# Tuning a minibinder against a Corynebacterium regulator

An aspartate sits among valines and leucines on one helix of our target, a putative transcriptional regulator from Corynebacterium. It puts a negative charge in an otherwise greasy patch, and an 87-residue minibinder lies across both.

Target sequence: MVFEEAAHEKVRRASRIISALDSPQRLHIVERLAERDHVVHELVEQLGKSQPLVSQHLRVLKKAGIVEPTRRGREVIYRLVAPEVVTIIDLAAVLGTPDSERGSN

Starting binder: MTEMERLRRKFSDPKYQRALREIKEAVKELYDKTGDLLLAIKEALRRVRAAADELGGEDAPDLYTYLKAEVMDFVEELYLERKRREQ

The two are predicted to dock like this:
């Protein structure tokens, strides 16, 4: 529907964030950056993946506006610049909890 | 030994357990009053970060990880308990 351009744009903006978070590795990167800033090799070590793969994940998160690099000498430090995504991840984890199992005492 | 088992031992001192208990109680009170899961999660994360910064010193990242895991497990329980009552 051509007349619903604003509604389509809202969906596209949401999709960019959700797509960037649709990866266990990228969720782990966000969680680590919520704890503190990291250089790439620290994330490589923590994820147990190759540096090219981790760099690709960081590029996806950067393109979505979730993380930003900063140069510090020879190193590049990444930081979480959209901390609200942690809330999204945690809400998703709660909503994904099986109904009967987590509520039992 | 899992990372959470290590962190639980690392932060067994009463001051951390007291902080954890206080966060859980504040979050439960808020969630019980409002029924707002998003608000409860936002408040939980705010309190976790504040406690980690106040009490953690150089261990603040580890304390953040520990407190967040314990508090979010508790939030999940609150959510499921409330969901059952609404049926």
């Amino acid at each position: 529907m051509v007349f619903e351009e604003a509604a389509h744009e809202k969906v596209r903006r949401a999709s960019r964030i959700i797509s960037a978070l649709d990866s266990p590795q990228r969720l782990h990167i966000v969680e680590r950056l919520a704890e503190r800033d990291h250089v790439v090799h620290e994330l490589v070590e923590q994820l147990g993946k190759s540096q090219p793969l981790v760099s690709q994940h960081l590029r996806v998160l950067k393109k979505a506006g979730i993380v930003e690099p900063t140069r510090r000498g020879r190193e590049v430090i990444y930081r979480l610049v959209a901390p609200e995504v942690v809330t999204i991840i945690d809400l998703a984890a709660v909503l994904g909890t099986p109904d009967s199992e987590r509520g039992s005492n | 030994m899992t990372e959470m088992e290590r962190l639980r031992r690392k932060f067994s001192d009463p001051k951390y357990q007291r902080a954890l208990r206080e966060i859980k109680e504040a979050v439960k009170e808020l969630y019980d009053k409002t029924g707002d899961l998003l608000l409860a999660i936002k408040e939980a994360l705010r309190r976790v970060r504040a406690a980690a910064d106040e009490l953690g010193g150089e261990d603040a990242p580890d304390l953040y990880t520990y407190l967040k895991a314990e508090v979010m497990d508790f939030v999940e329980e609150l959510y499921l308990e409330r969901k059952r009552r609404e049926q």

The binder's third helix meets this aspartate, Asp90, and its hydrophobic neighbors, while the fourth stretches from the target's Glu35 to Arg102. Every structure and verdict here comes from computation, and none from experiment. Each variant's mutations are made in the reference, the best binder so far.

## What does p.Ile41Ala/p.Arg49Ile/p.Glu81Leu do?

It ranks far worse, and no reliable complex is predicted. In the reference, Ile41 rests against the target's Asp90 and Leu91, Arg49 hydrogen-bonds to the backbone of target Ala34, and Glu81 has no lasting contact. Alanine probably leaves a gap, and isoleucine's side chain cannot donate a hydrogen bond.

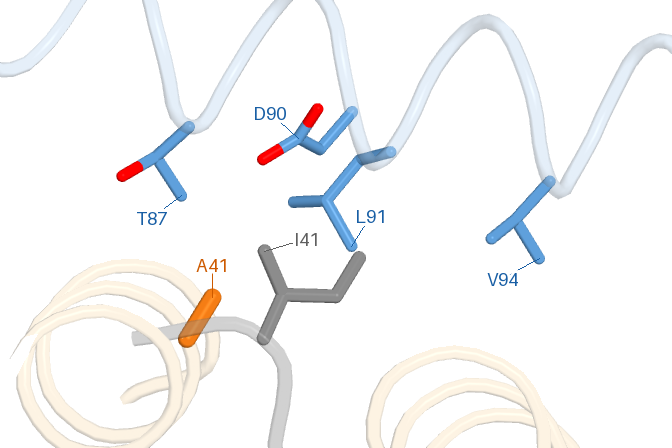
p.Ile41Ala near target Asp90 and Leu91, with the old side chain gray, the new one orange and target residues blue. In every panel, a dashed line is a polar contact in that particular model; the text counts only contacts that most of the models share.

## How does p.Tyr64Phe/p.Lys68Arg/p.Leu80Glu fare?

Predicted affinity holds steady, so the reference stays. Phe64 covers the target's Ala34 and Glu35 as tyrosine does, suggesting the hydroxyl is dispensable. Arg68 preserves the salt bridges to target Glu31 and Asp90 and adds Val86. Glu80 merely grazes Val94 and Thr97, where leucine leans on Thr97 and Arg102.

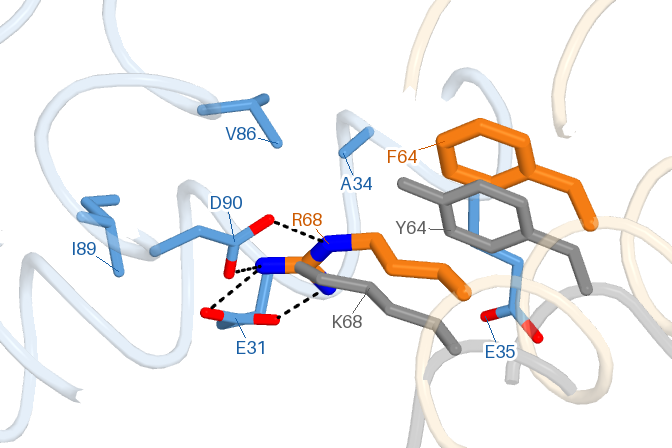
p.Lys68Arg and p.Tyr64Phe beside target Glu31, Ala34, Glu35 and Asp90.

## What comes of p.Leu38Asn/p.Met72Lys?

The predicted effect is strongly negative, with the binder's placement uncertain. Leu38 only brushes the target's Thr87, while Met72 lies against Asp90. Lysine might seem a natural partner for that acid, but both mutations put polar groups beside a hydrophobic patch, where shedding water may be costly.

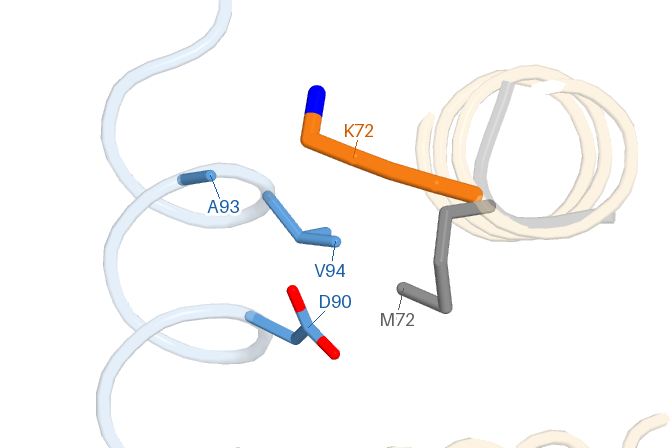
p.Met72Lys, overlaid on the reference pose, near target Asp90 and Val94.

## Does p.Arg49Lys/p.Thr65His/p.Arg84Leu change the ranking?

It ranks about level and is not kept. Lys49 loses the hydrogen bond to the target's Ala34, which therefore looks nonessential here. His65 retains threonine's hydrogen bond to target Glu35 and also presses against it. Leu84 just reaches Arg102, where arginine has no stable partner.

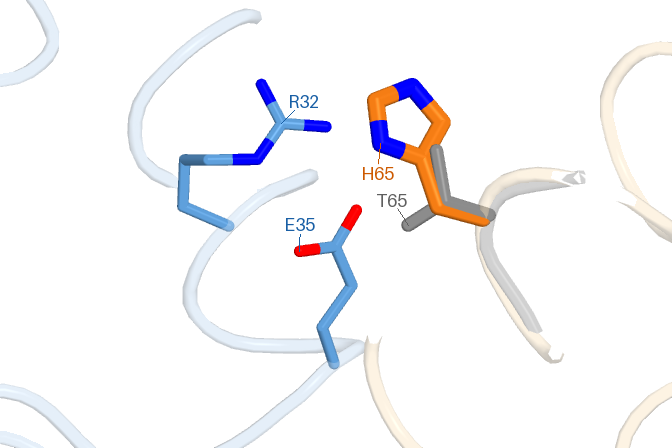
p.Thr65His with target Arg32 and Glu35.

## What happens with p.Arg49Asn/p.Glu81Ile?

Predicted affinity falls sharply, and no dependable binding mode emerges. Asparagine is probably too short to reach the target's Ala34, but Lys49 gives up that bond without an overall penalty. Glu81 has no steady target partner, so the contacts leave this result unexplained.

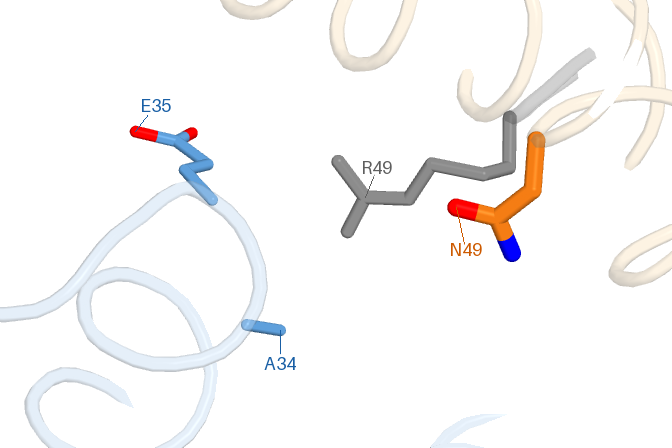
p.Arg49Asn near target Ala34 and Glu35.

## Where does p.Leu45Arg/p.Met72Tyr land?

It ranks far worse, without a trustworthy pose. Leu45 normally nestles against the target's Val86 and Thr87, and Met72 against Asp90. A long, charged arginine or a rigid tyrosine ring could crowd this central region.

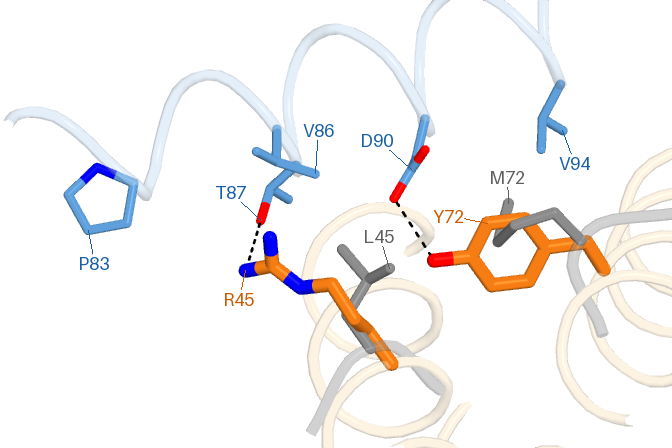
p.Leu45Arg and p.Met72Tyr facing target Val86, Thr87 and Asp90.

## What is the effect of p.Glu76Thr/p.Tyr79Glu?

The predicted effect is neutral, leaving the reference in place. Thr76 trades glutamate's Val94 contact and Arg102 salt bridge for the target's Thr97. Glu79 keeps Val94 but loses Leu95. The binder's Glu77 gains a hydrogen bond to the backbone of target Gly103, perhaps offsetting the losses.

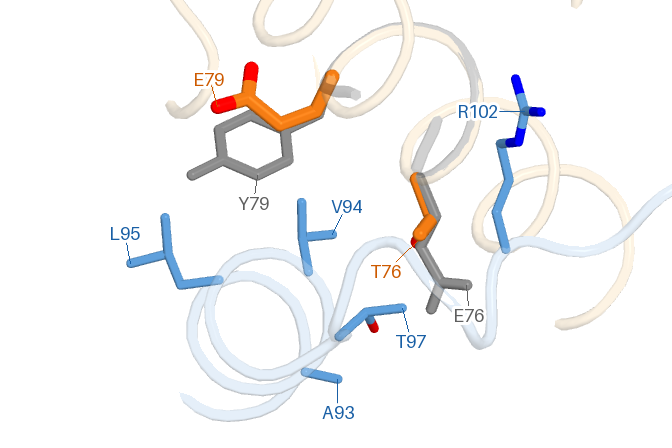
p.Glu76Thr and p.Tyr79Glu near target Val94, Leu95, Thr97 and Arg102.

## How does p.Pro61Leu/p.Thr65Leu/p.Leu80Lys compare?

Predicted affinity falls steeply, and the docking becomes unreliable. Pro61 sits against the target's Glu35 and Arg36, and replacing its ring may alter the local backbone. Leu65 cannot reproduce threonine's hydrogen bond to Glu35, and Lys80 brings a positive charge toward target Arg102.

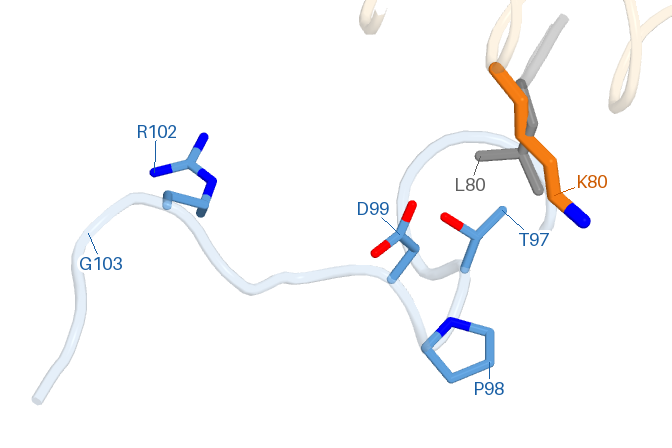
p.Leu80Lys beside target Thr97, Asp99 and Arg102.

## What about p.Pro61Asn/p.Leu80Arg?

This variant ranks worse and has no well-defined pose. It again removes the proline beside the target's Glu35 and Arg36 and puts a positive charge near Arg102. Either could be responsible.

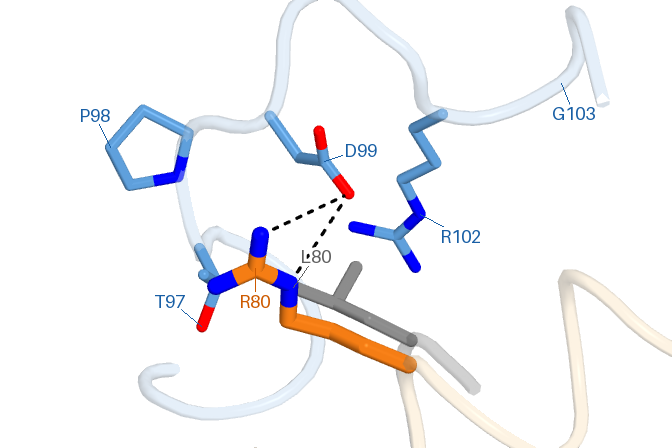
p.Leu80Arg beside target Thr97, Asp99 and Arg102.

## What does p.Asp62Glu/p.Glu76Lys do?

Predicted affinity rises, and this becomes the reference. Lys76 exchanges the Val94 contact and Arg102 salt bridge for contact with the target's Thr97 and a salt bridge to Glu101. This region offers both charges, so a reversal can find a new partner. Glu62 lightly touches target Glu35, which aspartate does not steadily reach. The new pairing is a plausible cause, though neither mutation is tested alone.

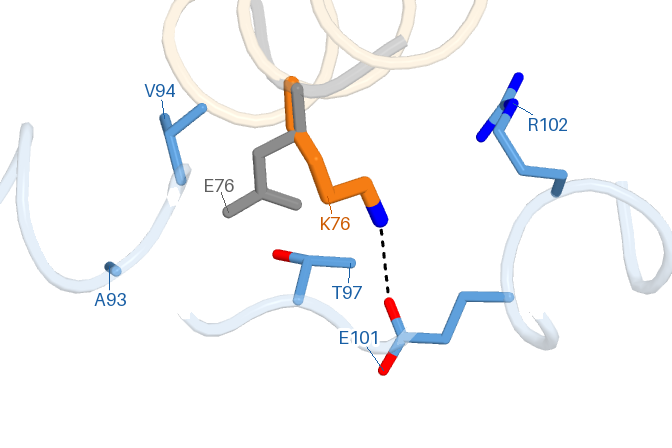
p.Glu76Lys near target Thr97, Glu101 and Arg102.

## How does p.Arg49Lys/p.Pro61Met fare?

The predicted effect is heavily negative, with no convincing complex. Lys49 is tolerated in an earlier combination, so suspicion falls on losing Pro61, whose compact ring may fit the target's Glu35 and Arg36 better than flexible methionine.

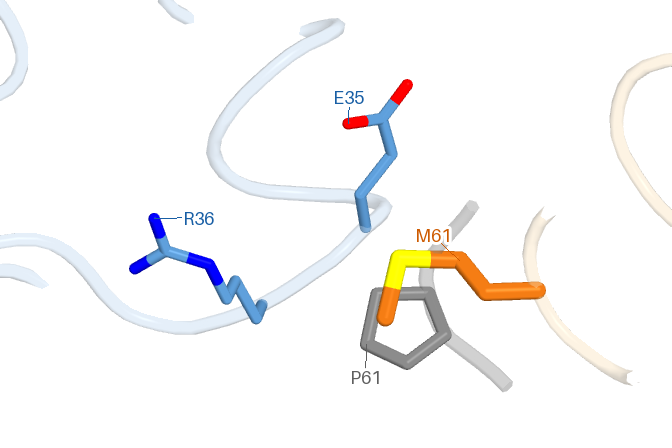
p.Pro61Met with target Glu35 and Arg36.

## What comes of p.Thr65Trp/p.Lys83Tyr?

It ranks worse. Trp65 lies against the target's Glu35 but loses the hydrogen bond that threonine and histidine both make, a possible cause. Tyr83 meets target Arg102, whereas Lys83 has no persistent contact in this reference. The binder's Leu80 gains Thr97 and Glu101, Arg84 hydrogen-bonds to the Glu101 backbone, and Lys76 leaves Thr97. The added contacts apparently do not compensate.

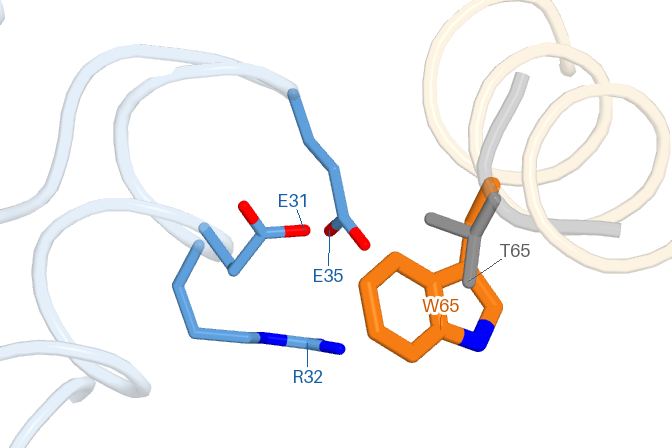
p.Thr65Trp near target Glu31, Arg32 and Glu35.

## Where does p.Leu38Met/p.Glu62Asp/p.Tyr64Leu land?

Predicted affinity falls a long way, and the pose is unresolved. Leu38 only skims the target's Thr87 and Leu91, and Asp62 restores the starting residue. The likelier problem is Leu64, which lacks the flat ring that tyrosine or phenylalanine lays over target Ala34 and Glu35.

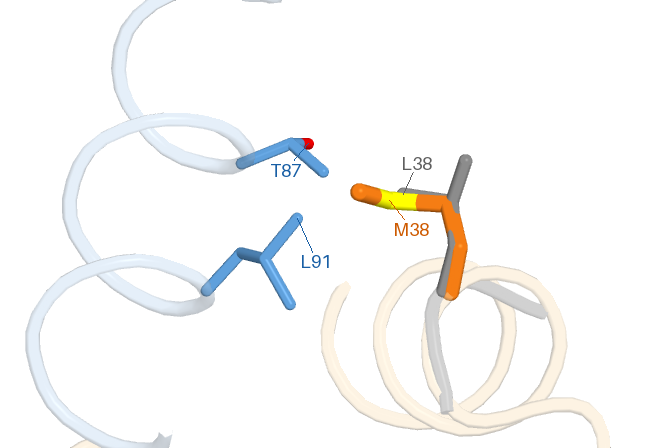
p.Leu38Met, overlaid on the reference pose, near target Thr87 and Leu91.

## What happens with p.Arg49His/p.Lys68Phe/p.Met72Ile?

The variant ranks far worse and cannot be placed reliably. Phe68 removes the positive charge bridging the target's Glu31 and Asp90, probably a serious loss. His49 shortens the reach toward Ala34, and branched Ile72 may fit against Asp90 less easily than methionine.

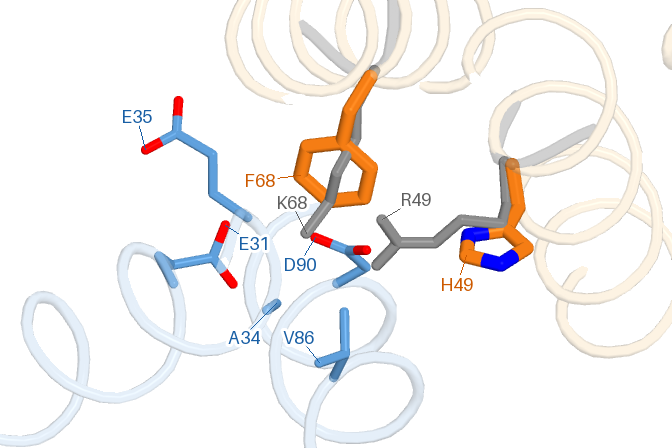
p.Lys68Phe and p.Arg49His, overlaid on the reference pose, near target Glu31, Ala34 and Asp90.

## What is the effect of p.Ile41Val/p.Leu45His/p.Phe74His?

The predicted effect is strongly positive, making this the reference. His45 keeps leucine's contacts with the target's Val86 and Thr87, extends to Asp90, and hydrogen-bonds to Thr87 and Asp90. Its ring can both fill space and satisfy polar groups, which likely helps, although no variant isolates it.

Smaller Val41 only grazes target Thr87, Asp90 and Leu91, perhaps making room. Position 74 has no steady contact before or after. Meanwhile, the binder's Lys68 gains Val86, and Leu80 takes over Thr97 from Lys76.

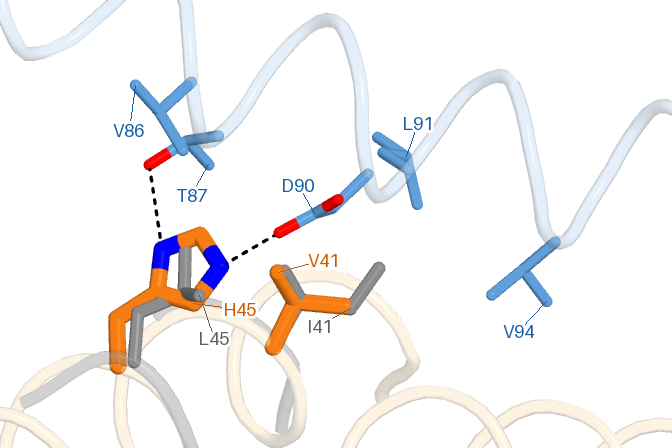
p.Leu45His and p.Ile41Val against target Val86, Thr87, Asp90 and Leu91.

## How does p.Leu38Trp/p.Val41Asn/p.Arg49Glu compare?

Predicted affinity falls drastically, with no credible pose. Tryptophan adds bulk where Leu38 just touches the target's Thr87 and Leu91, and Asn41 puts an amide beside hydrophobic Leu91. Glu49 cannot donate arginine's hydrogen bond to Ala34 and may be repelled by target Glu35.

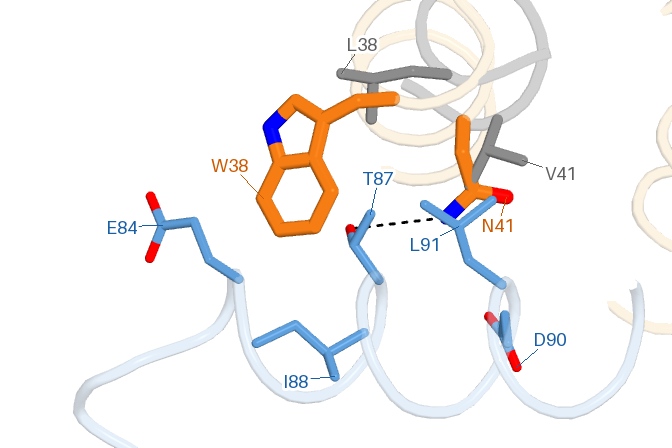
p.Leu38Trp and p.Val41Asn near target Thr87, Asp90 and Leu91.

## What does this target want?

The best design carries p.Ile41Val/p.Leu45His/p.Asp62Glu/p.Phe74His/p.Glu76Lys. It ranks far better than the start, and its interface is predicted with confidence.

Final binder: MTEMERLRRKFSDPKYQRALREIKEAVKELYDKTGDLLLAVKEAHRRVRAAADELGGEDAPELYTYLKAEVMDHVKELYLERKRREQ

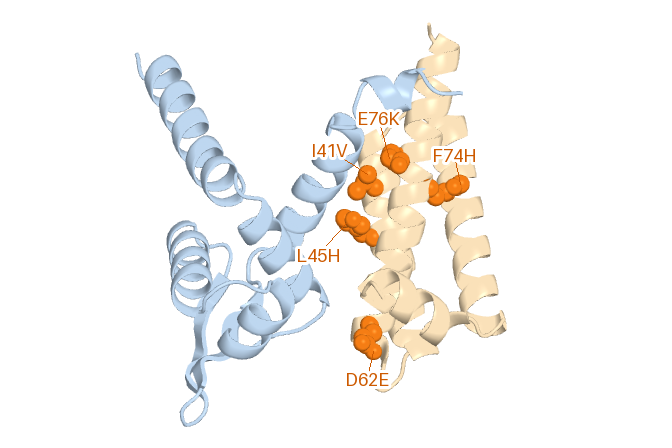
The final complex, with the target pale blue, the binder pale orange and side chains that differ from the start as orange spheres.

At the center, the predictions favor surrounding the target's Asp90 with a hydrogen-bonding histidine at binder position 45, a positive side chain at 68 that also reaches Glu31, and methionine at 72. Binder Leu37 and Tyr79 cover the hydrophobic Val94 and Leu95, with a modest nonpolar residue at 41 nearby.

Around the target's Ala34 and Glu35, they favor binder Arg49, Pro61, an aromatic ring at 64 and a hydrogen-bond donor at 65. The opposite end looks more forgiving, with binder Lys76 pairing with target Glu101 and Leu80 resting alongside.

The changes to avoid are replacing the binder's Pro61, Met72 or Leu38, removing the charge at 68 or the ring at 64, and putting a positive charge at 80. Each appears only in variants that rank worse, but always alongside other mutations, so the individual blame remains an inference.